# Shaping a nanobody against an anti-anti-sigma factor

A lone arginine supplied the only positive charge at the binding site on this anti-anti-sigma factor from Streptomycetaceae. Around it lay largely nonpolar helical surfaces and loops bearing acidic and aromatic side chains.

Target sequence (possibly one domain of the protein): MPTPNADRPLRITTLTTPTPARVLHLAGEADYTSHHQLRMALAAALHDRPPLLVLDLSDLEFCDSTFLAELFRARSKAPGVPLVLATPGPQVRRLLDITGADQILTVTDSVPAAIEHHVMHIPEQHKHSTGDQLEP

Starting nanobody: QVQLVESGGGLVQPGGSLRLSCAASGSIFDIVIMGWYRQAPGEQRESVASMIFFGVTNYADSVKGRFTISRDNAKNTVALQMNSLKPEDTAVYYCHALYFTRRGDYDYWGQGTQVTVSS

Predicted starting complex, target first:
């Protein structure tokens, strides 16, 4: 029997940011009953292939295995778009830990950290030394 | 309560094969890991094979290449195909499931099924 909770239905909000990163805020519970809603929101967020998709999980109170399945599905459908999980609460972090998903998905402590992590992992252009053919 | 029901054990000669099956009765969406453990007389229970719901498998070194785990999520079952069986594979094999729920994460075990490899 579920315990009463004001935020139990999954709510997904697109956050406007000054960066080209796409940020979705998830609140409530992401389980089997809401998996289609999540799938549609991820597909919409990834349709135009933003340079980064961040899921703000700070208000997500619970997720089950269908949440992870939808994340991996979305990642597979848009492999050129980094997907970062920001601020998972204790229960969500526990699921990531016991499944090992945190070894595959990037997890950060905040949305700003997710954006900063992405910038640090963009390959930088290299400048070549002129006239040096013995460079390693 | 969650129940795990194993089947498929028995007596087999060395080099033979067996297929174990396990069905879980609870919500398939709560199960994040299913797998098999075994325990020989006088020994501790050891992991044999496991599968995370998104298809990542793990095997004990002693069974790699001989055993294959598979999962049917629609039926909430897991199977262990055991080929090239050796006397050291003799043990009680237990189905294991790790459930993740709003109340916490829980390990459930089947009753065990005996596998005996003997000439």
């Amino acid at each position: 029997m579920p315990t009463p909770n004001a935020d139990r239905p999954l709510r997904i909000t697109t956050l406007t940011t000054p960066t080209p990163a796409r940020v979705l805020h998830l609140a409530g519970e992401a389980d089997y009953t809401s998996h289609h809603q999540l799938r549609m929101a991820l597909a919409a967020a990834l349709h135009d292939r933003p340079p980064l998709l961040v899921l703000d999980l700070s208000d997500l109170e619970f997720c089950d295995s269908t949440f992870l399945a939808e994340l991996f599905r979305a990642r597979s459908k848009a492999p050129g778009v980094p997907l970062v999980l920001a601020t998972p609460g204790p229960q969500v972090r526990r699921l990531l830990d016991i499944t090992g998903a945190d070894q595959i998905l990037t997890v950060t402590d905040s949305v700003p950290a997710a954006i900063e992590h992405h910038v640090m992992h963009i390959p930088e252009q290299h400048k070549h030394s002129t006239g040096d053919q013995l460079e390693p | 309560q969650v129940q795990l029901v194993e089947s498929g054990g028995g007596l087999v000669q060395p080099g033979g094969s067996l297929r174990l099956s396990c069905a879980a009765s609870g919500s398939i969406f709560d199960i994040v890991i299913m797998g098999w453990y075994r325990q020989a007389p006088g020994e501790q229970r050891e992991s044999v094979a496991s599968m995370i719901f998104f298809g990542v498998t793990n095997y004990a070194d002693s069974v790699k290449g001989r055993f294959t785990i598979s999962r049917d999520n629609a039926k909430n079952t897991v199977a262990l195909q055991m080929n090239s069986l050796k006397p050291e594979d003799t043990a009680v094999y237990y189905c294991h499931a790790l459930y993740f729920t709003r109340r916490g994460d829980y390990d459930y075990w089947g009753q065990g099924t005996q596998v005996t490899v003997s000439s």

Nothing was measured in a laboratory; every structure and outcome was a model's prediction. Residues were numbered sequentially along each chain, without an antibody scheme. Substitutions were made in the binder, each step starting from the best sequence so far, the working design.

## Step 1: F53->R and F100->V

F53 in CDR2 rested on target S65, L68 and A69, and F100 in CDR3 on target F62, Q91, R94, L95 and I98. With both replaced, predicted binding was weaker, and the pair was dropped. No reliable pose emerged. A charge facing nonpolar residues or the loss of a broad ring could each have been responsible.

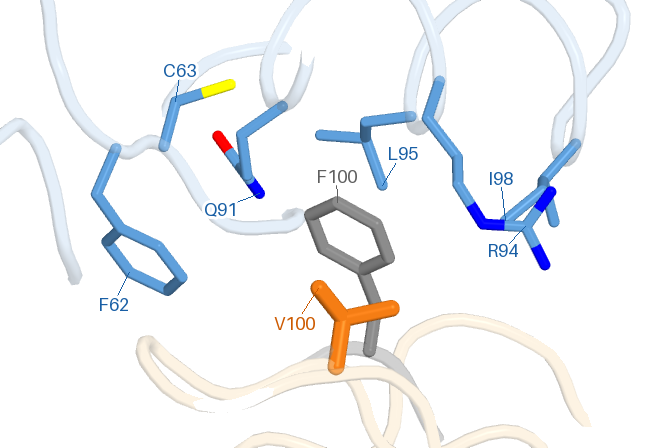
F100->V beside target F62, R94, L95 and I98, with the old side chain gray, the new one orange and the target's residues blue. These views use one predicted model apiece and draw its polar contacts as dashes; a bond that most other predictions lack is treated as absent in the text.

## Step 2: I31->L and F53->V

I31 in CDR1 only grazed target S65, while F53 covered S65, L68 and A69. Predicted affinity was higher, and this became the working design. L31 still grazed S65, and V53 packed on that residue alone. In CDR3, R102 gained a backbone hydrogen bond to target Q91, and D105 began packing on I98. A smaller side chain may have let the binder settle differently, though neither substitution was isolated.

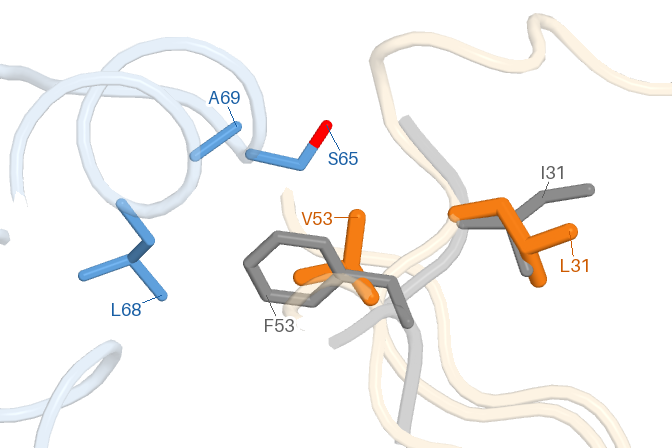
F53->V and I31->L near target S65, L68 and A69.

## Step 3: L98->F and R102->Y

Binder L98 leaned on target I98. R102 formed salt bridges with target E29 and D31, packed on F62 and bonded to Q91. The variant was far less likely to bind, by the model, and was discarded. Its placement was uncertain. Tyrosine could not supply the salt bridges, and phenylalanine may have crowded I98.

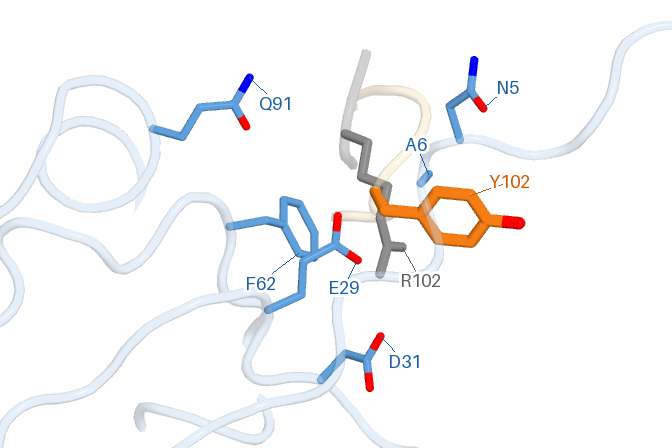
R102->Y near target E29, D31, F62 and Q91.

## Step 4: F54->I and T101->Y

F54 in CDR2 contacted target L68, F72 and A101, whereas T101 in CDR3 brushed F62 and Q91. The pair was computed to be unfavorable and was set aside. I54 kept L68 and F72 but lost A101, and the tyrosine remained peripheral, so its bulk apparently added little.

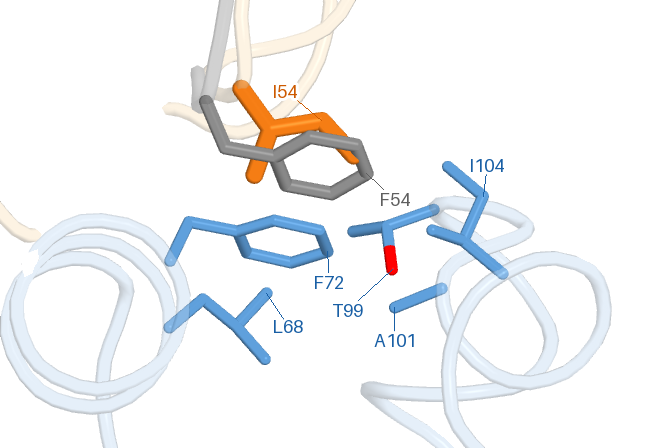
F54->I among target L68, F72 and A101.

## Step 5: L31->P and T101->D

Both residues lay at the margin, L31 by target S65 and T101 by F62 and Q91. The substitutions were predicted to diminish binding sharply and were not kept. P31 made no lasting contact, and D101 approached target F62 and D64. The backbone hydrogen bonds of binder F29 and R102 disappeared, as did F100's packing on F62. Proline may have distorted CDR1, or D64 may have repelled the aspartate.

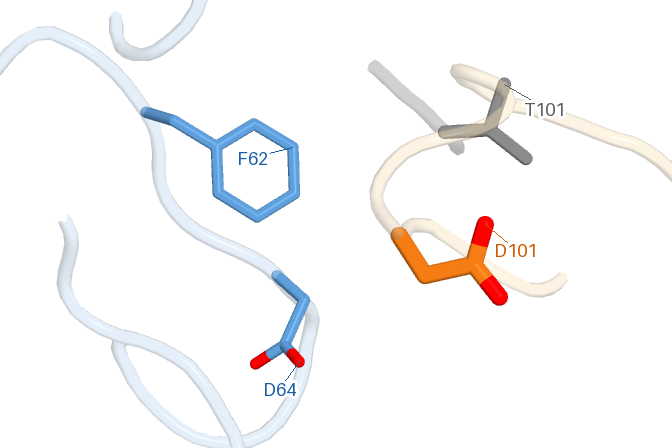
T101->D beside target F62 and D64.

## Step 6: F54->N and F100->G

F54 lay against target L68, F72 and A101, and F100 against F62, R94, L95 and I98. Predicted affinity was much lower, leaving the working design unchanged. The model could not place the variant reliably, plausibly because two large nonpolar surfaces had been removed at once.

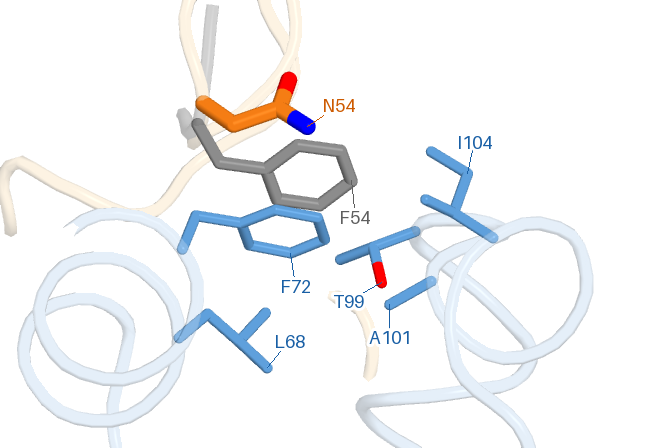
F54->N, laid onto the earlier design's pose, near target L68, F72 and A101.

## Step 7: F100->I and R102->Q

F100 spanned target F62, R94, L95 and I98, while R102 paired with E29 and D31 and touched F62 and Q91. Predicted binding was far weaker, and neither substitution was retained. No dependable pose was found. Isoleucine remained nonpolar and glutamine polar, suggesting that the ring, the charge or both mattered.

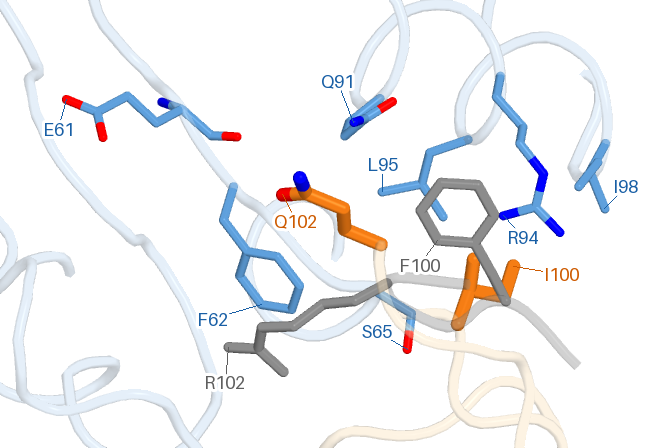
F100->I and R102->Q near target F62, Q91, R94, L95 and I98.

## Step 8: V56->I

V56 in CDR2 just reached target I104. Predicted affinity was essentially unchanged, so the working design kept valine. The longer isoleucine packed on target F72, a contact that seemed insufficient by itself.

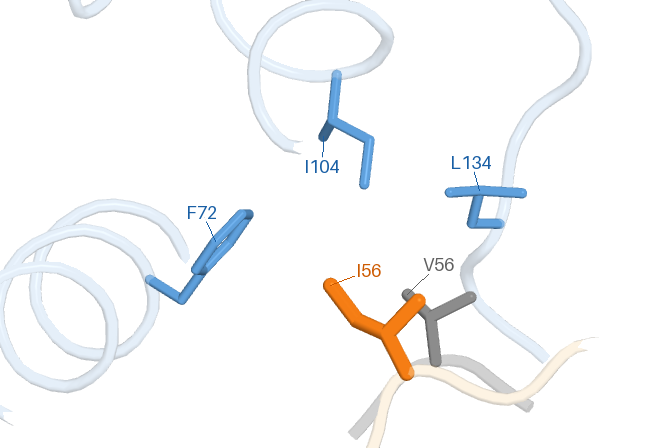
V56->I near target F72 and I104.

## Step 9: F29->H and V56->I

F29 in CDR1 packed on target Y32 and T66 and made a backbone hydrogen bond to S65; V56 skimmed I104. Together the substitutions were predicted to boost binding, and both were carried forward. H29 retained only the Y32 packing, I56 met F72 and I104, and binder V53 left S65. Since I56 alone had been neutral, histidine probably drove the gain, perhaps in concert with it. A more polar ring may have suited this hydroxyl-rich patch, although the contacts did not show why.

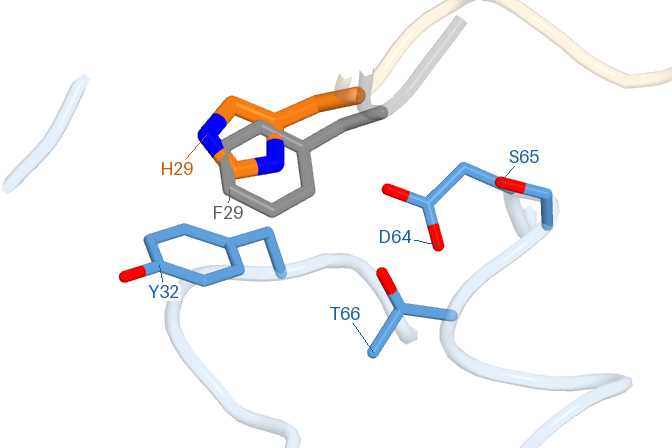
F29->H near target Y32, D64, S65 and T66.

## Step 10: G55->S

G55 in CDR2 had no consistent contact with the target. Serine made the design more likely to bind, by the model, and was adopted. S55 only brushed target F72, and binder F54 withdrew from L68, A69 and F72. In CDR1, however, I28 and H29 gained backbone hydrogen bonds to target S65, including one from H29 that joined the two main chains. Replacing flexible glycine may have reshaped CDR2 and let CDR1 seat more closely.

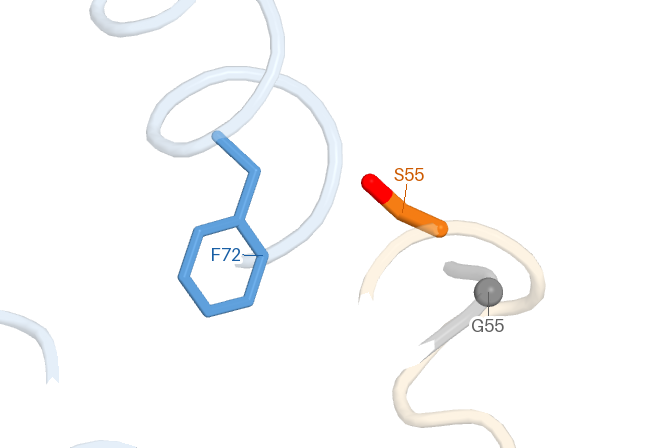
G55->S beside target F72.

## Step 11: V32->I

Binder V32 in CDR1 nestled among target S65, L95 and T99. Adding one methylene group was computed to be strongly unfavorable, and valine stayed. I32 also reached target I98, and R102 regained a salt bridge to D31, but I28's bond and H29's main-chain bond to S65 were lost. The extra bulk probably pushed CDR1 away.

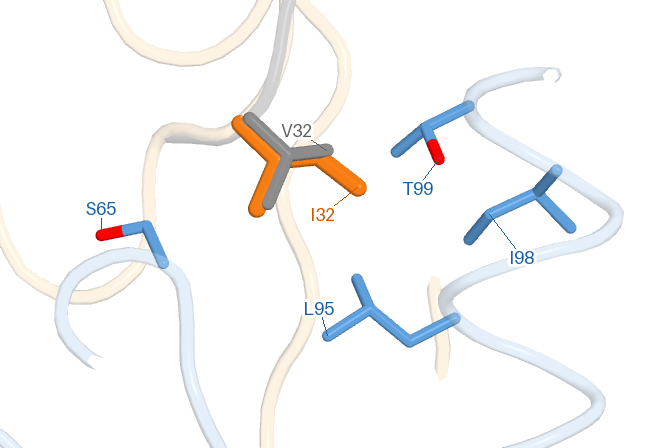
V32->I among target S65, L95, I98 and T99.

## Step 12: F100->L

F100 now packed on target Q91, R94, L95 and I98. With leucine, predicted affinity was far lower, so phenylalanine was retained. L100 held L95 and I98 but reached neither Q91 nor R94, and a backbone hydrogen bond to target S65 shifted from binder I28 to L31. The flat ring apparently covered more of this helix than an aliphatic chain could, consistent with the earlier substitutions here.

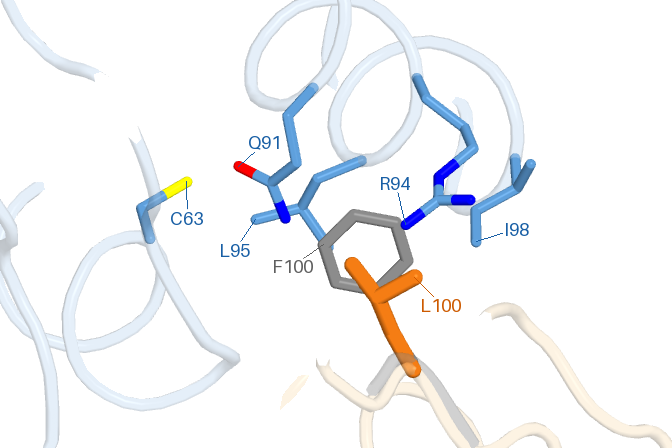
F100->L against target Q91, R94, L95 and I98.

## Step 13: S55->D and D105->E

S55 lightly touched target F72, while D105 formed a salt bridge with the site's lone arginine, R94, and packed on I98. Predicted binding was weaker, and the working design stood. E105 preserved both contacts, D55 grazed target F72 and R73, and R102 added a salt bridge to D31. These contacts did not explain the decline.

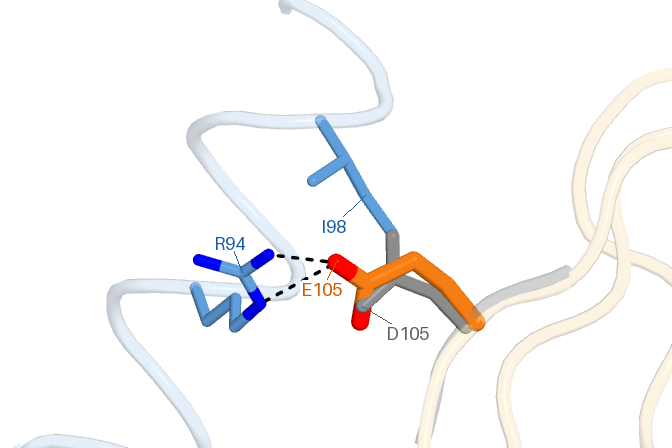
D105->E beside target R94 and I98.

## Step 14: I28->A and V32->Y

I28 made a backbone hydrogen bond to target S65, and V32 sat against S65, L95 and T99. The pair was predicted to diminish binding greatly and was rejected. No trustworthy pose resulted. Tyrosine probably overfilled a space where even isoleucine had fared poorly, although alanine may have contributed.

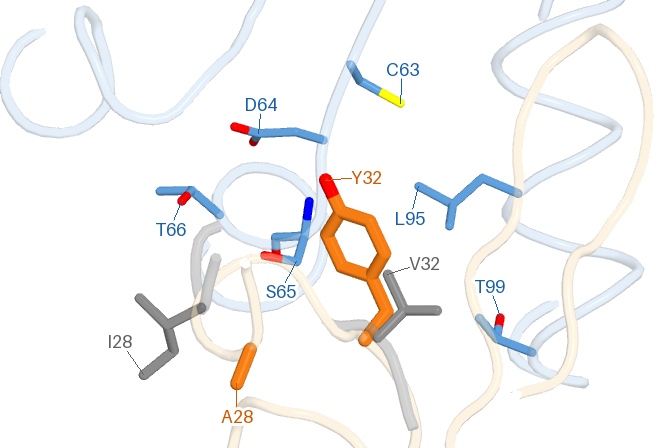
V32->Y and I28->A, laid onto the earlier design's pose, near target S65, L95 and T99.

## Step 15: H29->R and I33->S

H29 packed on target Y32 and hydrogen-bonded to S65, while I33 in CDR1 rested on T99. The variant was less likely to bind, by the model, and was not taken further. R29 kept Y32 and one bond to S65, but the main-chain bond and I28's bond vanished. S33 lost T99, which binder L98 now contacted. Either substitution could have loosened CDR1.

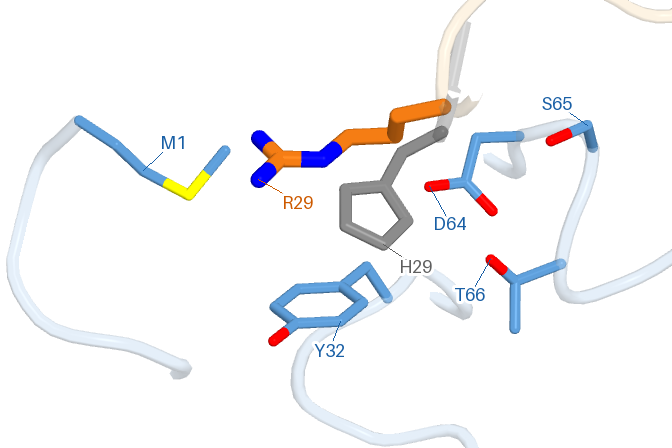
H29->R near target Y32, D64 and S65.

## The resulting design

The design from step 10 was the best overall, carrying F29->H, I31->L, F53->V, G55->S and V56->I. Its interface was confidently modelled, and its predicted binding was far stronger than at the start.

Final nanobody: QVQLVESGGGLVQPGGSLRLSCAASGSIHDLVIMGWYRQAPGEQRESVASMIVFSITNYADSVKGRFTISRDNAKNTVALQMNSLKPEDTAVYYCHALYFTRRGDYDYWGQGTQVTVSS

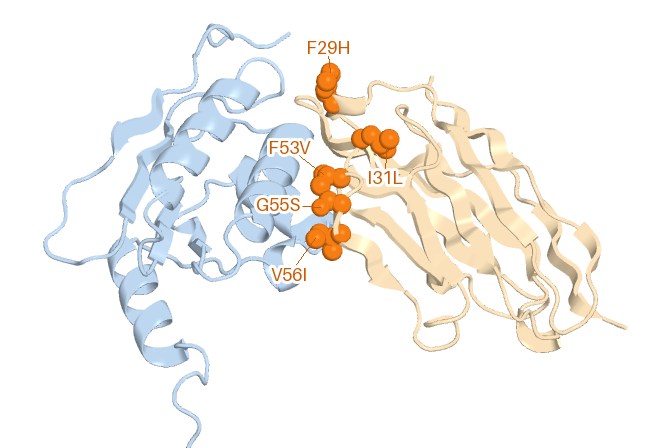
The whole final complex, with the target pale blue, the binder pale orange and side chains that differ from the start as orange spheres.

## What the target wanted from a binder

The predictions favored a CDR1 held close to target S65 by backbone hydrogen bonds from I28 and H29, with the histidine against target Y32 and a compact valine at binder position 32. Nonpolar I33 and I52 covered target T99. In CDR2, the preferred combination placed valine at 53 against target S65, L68, A69 and F72, serine at 55, and isoleucine at 56 against F72 and I104.

In CDR3, the model favored phenylalanine at 100 across target Q91, R94, L95 and I98, with binder L98 beside I98. Opposite charges flanked this packing, R102 meeting target E29 and D105 meeting R94, although neither was varied alone.

The clearest things to avoid were extra bulk at binder position 32 and loss of the ring at 100. Removing the charge at 102, or introducing proline at 31 and aspartate at 101, was also disfavored, but only in paired substitutions. Added contacts did not by themselves raise predicted affinity, and they appeared a poor trade whenever CDR1's hydrogen bonds to S65 were lost along with a snug fit at position 32.